The target is N-(5'-phosphoribosyl)anthranilate isomerase from Lachnospiraceae: MEKTDGVKVKICGLRRPEDIQMANRFKPDFIGFVFAKSSRQVDRNTAERLKTLLNPEIRAVGVFVDEEPEQVAGLCRDGVIDMVQLHGEEDREYMERLRNMTHVPVIRAVRVKSREQVLSAEQLPCDYLLLDTYTEGTYGGSGKAFDRELIPSLRKPYFLAGGLRTESVAEAVCRYRPYGVDVSSSLESGGYKDIKKVEAFLKAARGGYAAGGGAGRRTGGKEL

The starting binder is a 118-residue nanobody: QVKLEESGGGLVQAGGSLRLSCAASGSSSTIYRMGWFRQAPGKEREFVADIHWVADSPYYADSVKGRFTIYRDNYKNTVYLQMNSLKPEDTAVYYCNAIDLDFIKNYWGQGTQVTVSS

Here is the predicted structure of the unmutated complex.
């Protein structure tokens, strides 16, 4: 009863009290507050208010792009976020500096272009990888399927991201056996999270893990 | 409930060595980050070293690189800190820390004193 056997689900881009009510109802394992510039951006005051409404068993992940480490650590110290996702060009020196300021878990996001790139990212002082397989520059080609085939055997747990949809997440979970899945815009209607889409996605993601038979481990991705 | 038990502290002369141990009990979680912090009198607690349990990936503070080695015994759920070439500046209470990466929960030991005399 302490933990659920199954894929973890992170729903990113929460920015309204209604989004928190949805999260509290359907209980993803993680939610994301985006502090970087985007249509889903929140500021500190908004994230702080939303965090007070969030069920404390659901972890808040702050998503950043090349933010000053002191600002990131301040949000952690003040309990606004429980985890950090680095989605920019943050290098080893950045991450080492952050580790000296805060001890919360760190997710390193990677826009996957090669197996070697992913293996190199695994060597950084992060606790998880997030593998973004959604490649904007490959329209008109068949590169999407091949992008996920670039995922190497990993020791660190990873989140599979990059355009996951309810219709495809069960197969992706069954095939790649990630630690978790990350989803944002595909669960929205009119630019906001849609309750029916969120519920359906959670069901599909967790059902995909069960269909895979559970032979592989949740950590480290697919096995040989 | 996860419980952390440190051992191996003590008094040593400068240039000497000690090995700290921290055994974790009361959890069957498979994903941890475990390591050590230290706090000298009148100073804030500072990071020393940790290890990503599953990946077996150690990381060190700059002040201890090359002198300290962290390693794990997965079977015993125990992390070790081998401290060589000890300096008076290493004098501190050393605290074991474990982070459960599944439930994002932090655990601390009660600390063990390391004193390095000049």
């Amino acid at each position: 009863m302490e933990k659920t056997d199954g894929v973890k689900v992170k729903i990113c881009g929460l920015r309204r009290p209604e989004d928190i009510q949805m999260a509290n109802r359907f209980k993803p394992d993680f939610i994301g507050f985006v502090f970087a510039k985007s249509s889903r951006q929140v500021d500190r005051n908004t994230a702080e208010r939303l965090k007070t409404l969030l069920n404390p068993e659901i972890r808040a992940v702050g998503v950043f792009v090349d933010e000053e480490p002191e600002q990131v650590a301040g949000l952690c110290r003040d309990g606004v976020i429980d985890m950090v996702q680095l989605h920019g060009e943050e290098d080893r020196e950045y991450m080492e500096r952050l580790r000296n300021m805060t001890h919360v878990p760190v997710i390193r996001a990677v826009r996957v272009k090669s197996r070697e790139q992913v293996l190199s990212a695994e060597q950084l002082p992060c606790d998880y990888l997030l593998l973004d397989t959604y490649t904007e520059g490959t329209y008109g080609g068949s590169g999407k399927a091949f992008d996920r085939e670039l995922i190497p055997s990993l020791r660190k747990p990873y989140f599979l991201a990059g355009g996951l949809r309810t219709e495809s997440v069960a197969e992706a979970v069954c095939r790649y056996r990630p630690y978790g899945v990350d989803v944002s815009s595909s669960l929205e209607s009119g630019g906001y999270k849609d309750i029916k889409k969120v519920e359906a996605f959670l069901k599909a993601a967790r059902g995909g893990y069960a269909a895979g038979g559970g032979a592989g481990r949740r950590t480290g991705g697919k096995e040989l | 409930q996860v419980k952390l038990e440190e051992s191996g502290g003590g008094l040593v002369q400068a240039g000497g060595s000690l090995r700290l141990s921290c055994a974790a009990s009361g959890s069957s979680s498979t994903i941890y980050r475990m390591g050590w912090f230290r706090q000298a009198p009148g100073k804030e607690r500072e990071f020393v070293a940790d290890i990503h349990w599953v990946a077996d990936s150690p990381y060190y503070a700059d002040s201890v690189k090359g002198r300290f080695t962290i390693y794990r015994d997965n079977y015993k759920n125990t992390v070790y800190l081998q401290m060589n070439s000890l300096k008076p500046e290493d004098t501190a209470v050393y605290y074991c820390n474990a982070i459960d990466l599944d439930f994002i929960k932090n655990y601390w030991g009660q600390g063990t004193q390391v004193t390095v005399s000049s």

Numbering runs sequentially along each chain, rather than by an antibody scheme. All structures and binding effects here are computed, and none is measured.

The site combines helices, strands and loops. The target's Met83, Pro105 and Tyr128 form a largely hydrophobic patch, which the binder's CDR3 loop covers. Nearby, the target's Arg99 and Asp127 offer opposite charges to CDR2 and CDR1. Each design makes one or more swaps in the template, meaning the best design so far, initially the starting nanobody.

## Design 1: Arg33Asp

For the Arg33Asp variant, predicted affinity declines sharply. In the template, Arg33 of CDR1 forms a salt bridge with target Asp127 and hydrogen bonds to the backbone of target His103 and Val104. The variant cannot be placed reliably. Aspartate cannot donate those bonds and would probably repel Asp127.

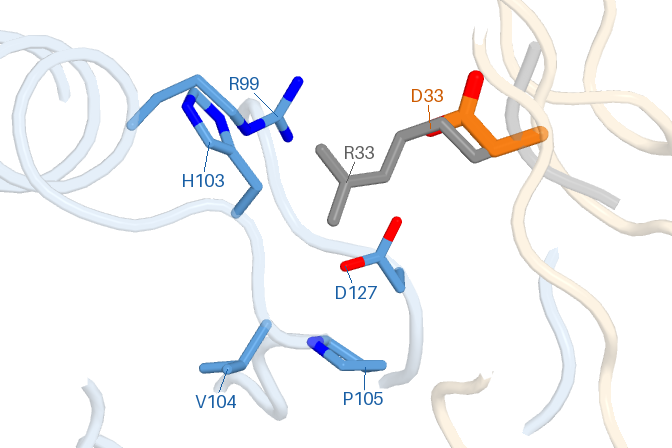
Arg33Asp is laid onto the template's pose, with the old side chain gray, the new one orange, and target residues including Arg99, His103 and Asp127 blue. Each close-up shows one of several predicted models, with close polar atoms joined by dashes; a bond that most other predictions lack is treated as absent in the text.

## Design 2: Asp56Glu, Ile104Leu

The Asp56Glu, Ile104Leu variant is predicted to bind much less strongly. Asp56 in CDR2 only grazes target Arg155, whereas Ile104 in CDR3 rests against target Arg59, Met83 and Pro105. No dependable complex emerges. Leucine's different branching may fit the patch poorly, but neither swap is tested alone.

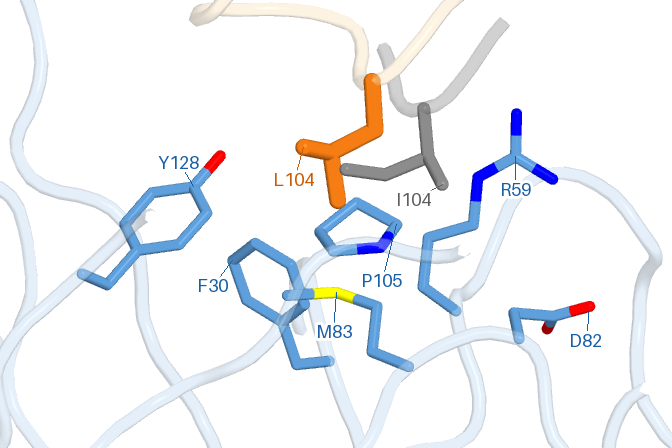
Ile104Leu is shown with target Phe30, Arg59, Met83 and Pro105.

## Design 3: Val54Ala, Asp56Asn, Tyr59Phe, Leu101Ile

Predicted affinity with Val54Ala, Asp56Asn, Tyr59Phe and Leu101Ile shows no real departure from the template, which stays. The pose shifts. In CDR2, Ala54 meets target Gly220, Asn56 has no lasting partner, and Phe59 keeps target Glu96 and Arg99 but loses Pro125. In CDR3, Ile101 retains the backbone hydrogen bond to target Tyr128 while its packing moves to Tyr179 and Arg218. Gains and losses seem to balance.

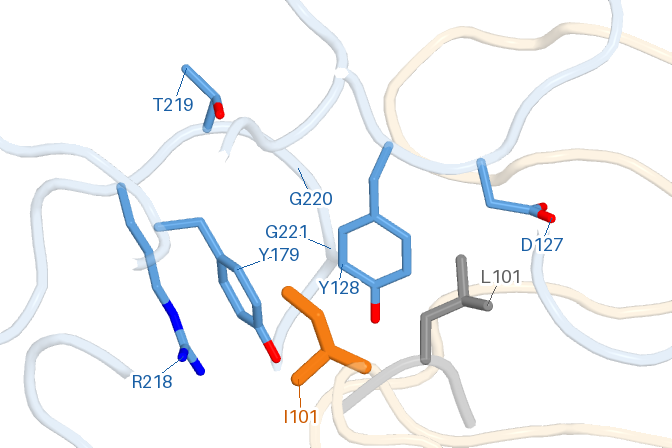
Leu101Ile is shown with target Tyr128, Tyr179 and Arg218.

## Design 4: Leu101Tyr

Leu101Tyr in CDR3 strongly disfavors binding in the prediction. Leu101 lies against target Pro105, Asp127 and Tyr128, and with tyrosine the binder's position becomes uncertain. A large, rigid ring may be hard to accommodate where an aliphatic side chain fits.

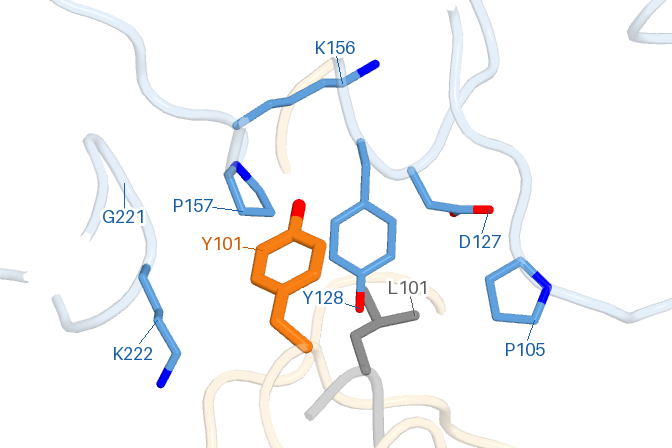
Leu101Tyr is shown with target Pro105, Asp127 and Tyr128.

## Design 5: His52Tyr

When introduced into CDR2, His52Tyr impairs predicted binding. Like histidine, tyrosine hydrogen bonds to the backbone of target Asp127 and touches Asp127 and Lys156, so local contacts do not explain the decline. Elsewhere, despite some new contacts, hydrogen bonds disappear between binder Asp102 and target Tyr179 and between binder Phe103 and target Arg59.

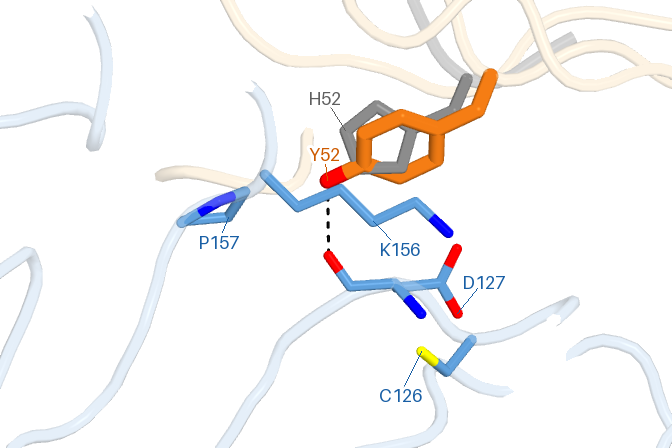
His52Tyr is shown with target Asp127, Lys156 and Pro157.

## Design 6: Arg33Asn, Asp50Trp

For the Arg33Asn, Asp50Trp variant, computed affinity falls steeply, and no reliable pose results. The swaps remove the charges that pair binder Arg33 with target Asp127 and binder Asp50, in CDR2, with target Arg99. Either loss, or tryptophan's bulk, could be responsible.

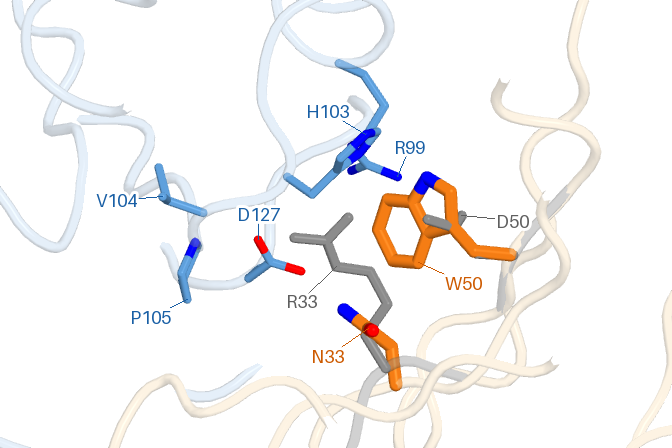
Arg33Asn and Asp50Trp are laid onto the template's pose beside target Arg99, His103 and Asp127.

## Design 7: Ser29Glu, Arg33Asn

The Ser29Glu, Arg33Asn variant is expected to bind far less strongly. Its placement is again uncertain. Ser29 in CDR1 has no stable target contact, so suspicion falls on the short, neutral Asn33, which cannot form the salt bridge. The added glutamate may also contribute.

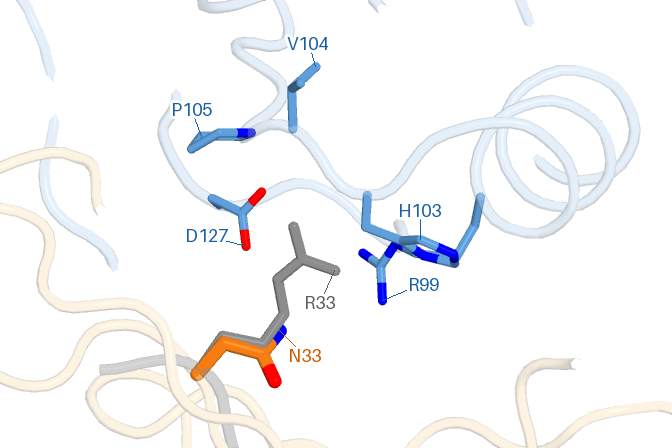
Arg33Asn is laid onto the template's pose beside target His103, Val104 and Asp127.

## Design 8: Thr30Ile, Leu101Asp, Phe103His, Ile104Val

Predicted affinity with Thr30Ile, Leu101Asp, Phe103His and Ile104Val shows a large decline from the template. Thr30 in CDR1 has no steady partner, while Phe103 in CDR3 bonds through its backbone to target Arg59. Without a trustworthy pose the explanation is tentative: Asp101 would bring negative charge near target Asp127, and Val104 would cover less of the hydrophobic patch.

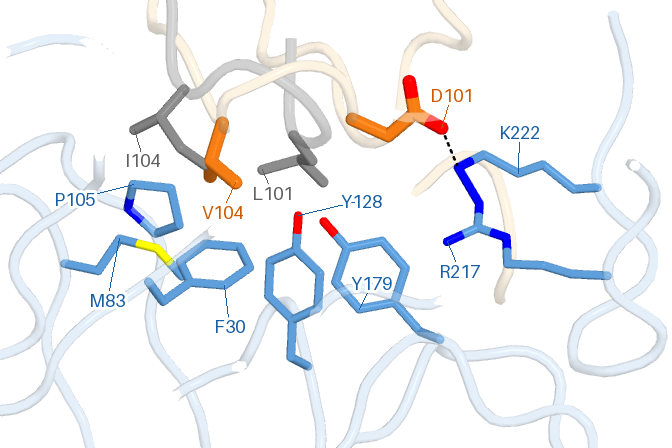
Ile104Val and Leu101Asp are shown with target Met83, Pro105 and Tyr128.

## Design 9: Asp50Gln, Leu101Phe

Together, Asp50Gln and Leu101Phe strongly disfavor modelled binding, leaving the pose unresolved. Neutral Gln50 gives up the salt bridge to target Arg99, and Phe101 puts a ring where leucine meets target Pro105 and Tyr128. The latter recalls Leu101Tyr, though the two effects cannot be separated here.

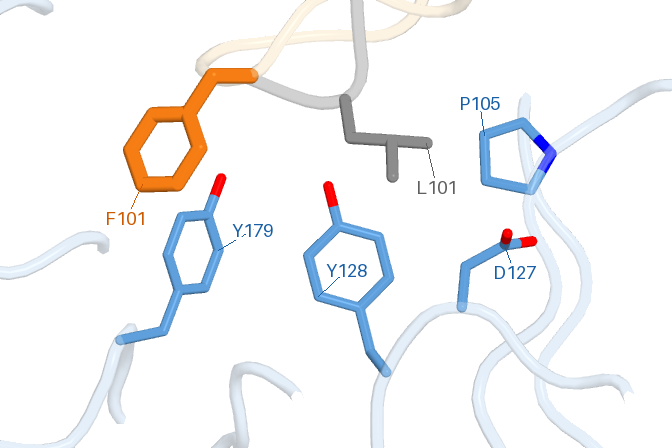
Leu101Phe is shown with target Pro105, Asp127, Tyr128 and Tyr179.

## Design 10: Ile104Pro

When introduced into CDR3, Ile104Pro improves predicted binding. Proline keeps contact with target Arg59 and Met83 and trades Pro105 for Phe30. The backbones of binder Leu101 and Asp102 now bond to target Tyr179, and binder Phe103 meets target Lys8, while the earlier hydrogen bonds of Asp102 and Phe103 are lost. Proline restricts the backbone and may hold the loop in a shape that suits this patch. The swap enters the template.

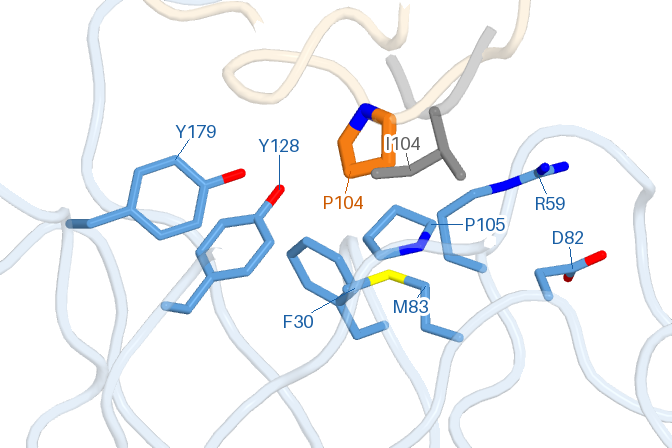
Ile104Pro is shown with target Phe30, Arg59, Met83 and Tyr179.

## Design 11: Tyr59Asp, Phe103Tyr

For the Tyr59Asp, Phe103Tyr variant, predicted affinity drops greatly. In the template, Tyr59 lies along target Glu96 and Arg99 and bonds to the Glu96 backbone, while Phe103 touches target Lys3 and Lys8. The variant finds no convincing position. Asp59 removes aromatic surface and may repel Glu96, although the new hydroxyl on Tyr103 could matter too.

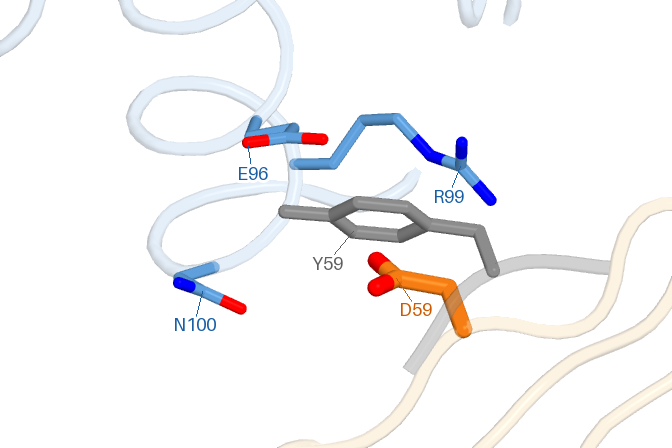
Tyr59Asp is shown with target Glu96, Arg99 and Asn100.

## Design 12: Thr30Ile, Val54Leu, Ser57Ile, Lys105Arg

The Thr30Ile, Val54Leu, Ser57Ile, Lys105Arg variant is predicted to bind more strongly. In CDR2, Val54 and Ser57 only brush the target. Leu54 now leans on target Arg155 and makes a backbone hydrogen bond to it, and Ile57 reaches target Gln123. Arg105 in CDR3 gains contact with target Met1, while Ile30 remains unengaged. Larger nonpolar side chains plausibly fill space beside CDR2, but no single swap can be credited. All four enter the template.

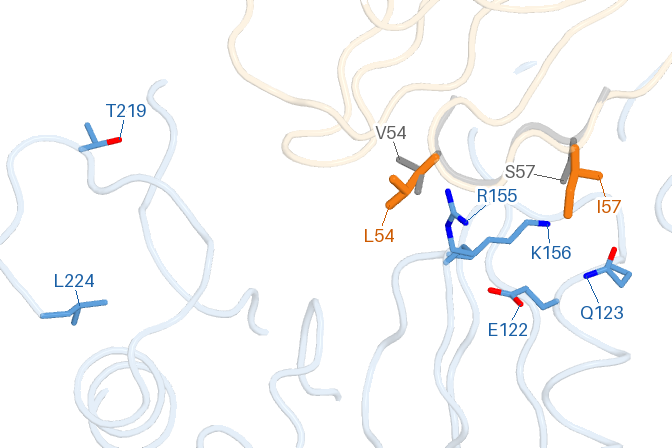
Val54Leu and Ser57Ile are shown with target Gln123, Arg155 and Lys156.

## Design 13: Ser28Gly, His52Asn, Leu101Tyr, Phe103Arg

Computed affinity with Ser28Gly, His52Asn, Leu101Tyr and Phe103Arg shows a steep decline from the template. The pose shifts, Asn52 loses the hydrogen bond to target Asp127, and Tyr101 leaves target Pro105, Asp127 and Tyr128 for Pro157, Tyr179 and the C-terminal region. Gly28 in CDR1 gains a backbone bond to target Lys3, and Arg103 forms a salt bridge with target Glu57. These new contacts apparently fail to compensate for the central ones lost.

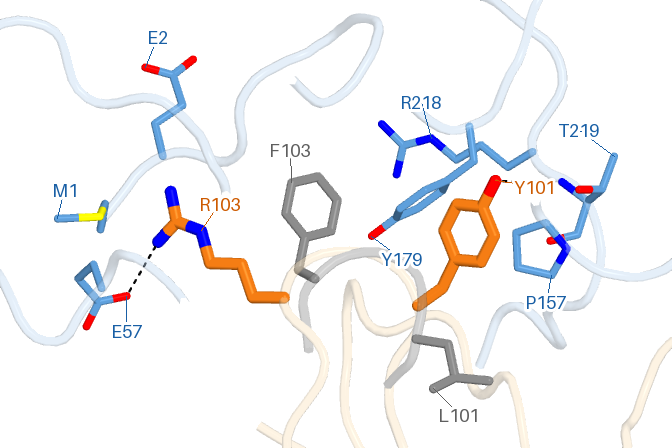
Leu101Tyr and Phe103Arg are shown with target Met1, Glu57, Pro157 and Tyr179.

## Design 14: Arg33Lys

Arg33Lys in CDR1 disfavors predicted binding. Lysine keeps the salt bridge with target Asp127 but loses the hydrogen bond to the target's His103 backbone and the packing against Arg99. Positive charge thus seems to do only part of the job, and arginine's flat guanidinium group, with its several donors, may do the rest.

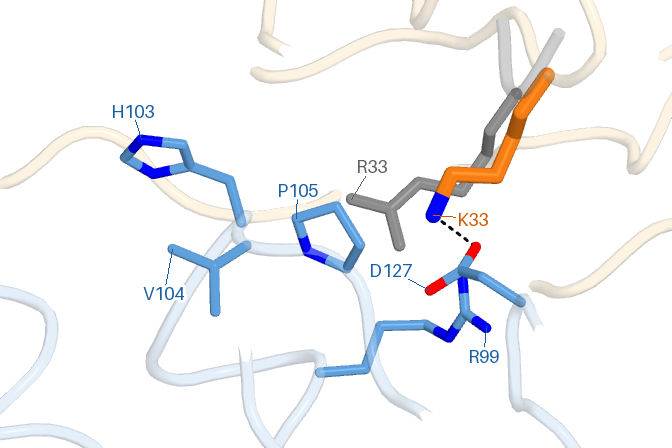
Arg33Lys is shown with target Arg99, His103 and Asp127.

## Design 15: Tyr32Val, Asn106Ser

When introduced together, Tyr32Val and Asn106Ser improve predicted binding. Tyr32 in CDR1 has no steady partner, whereas Val32 sits against target Pro157, a nonpolar match. Ser106 in CDR3 keeps asparagine's hydrogen bond to target His103. As the pose shifts, binder Arg33 regains a bond to the target's Val104 backbone, and binder Leu101 trades target Pro105 for Pro157 and Tyr179. The smaller side chains may let the binder settle differently, and both are kept.

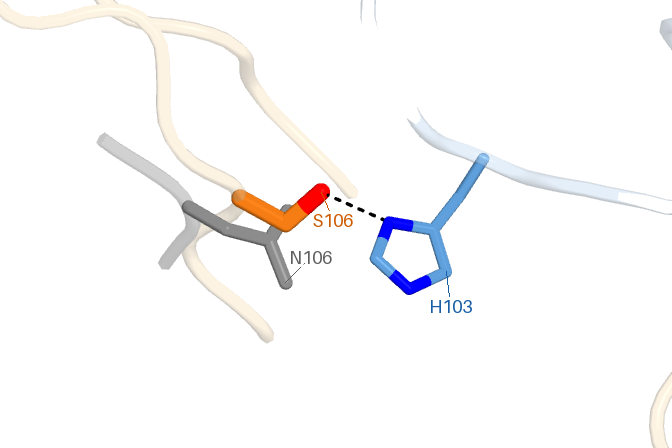
Asn106Ser is shown with target His103.

## What this target wants

Design 15 is the best overall, with predicted binding far better than the start. It carries Thr30Ile, Tyr32Val, Val54Leu, Ser57Ile, Ile104Pro, Lys105Arg and Asn106Ser.

Its sequence is: QVKLEESGGGLVQAGGSLRLSCAASGSSSIIVRMGWFRQAPGKEREFVADIHWLADIPYYADSVKGRFTIYRDNYKNTVYLQMNSLKPEDTAVYYCNAIDLDFPRSYWGQGTQVTVSS

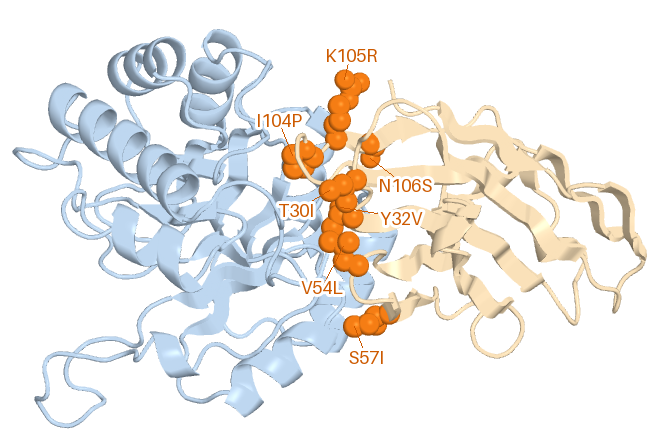
The final complex is shown with the target pale blue, the binder pale orange, and side chains that differ from the start as orange spheres.

The predictions favor a complementary charged pair, with binder Arg33 facing target Asp127 and binder Asp50 facing target Arg99. Even lysine falls short at 33, while the case for Asp50 rests on combined swaps. Nearby, they favor histidine at binder position 52 and, more tentatively, an aromatic ring at 59.

In CDR3, they favor an aliphatic residue such as leucine at 101, with its backbone bonded to target Tyr128 and Tyr179, and proline at 104 against target Phe30, Arg59 and Met83. Nonpolar side chains at binder positions 32, 54 and 57 accompany further gains, though none is tested alone. The predictions argue against removing either central charge, placing an aromatic ring at 101, or putting aspartate at binder position 33 and probably at 59 or 101, each of which lies near an acidic target residue.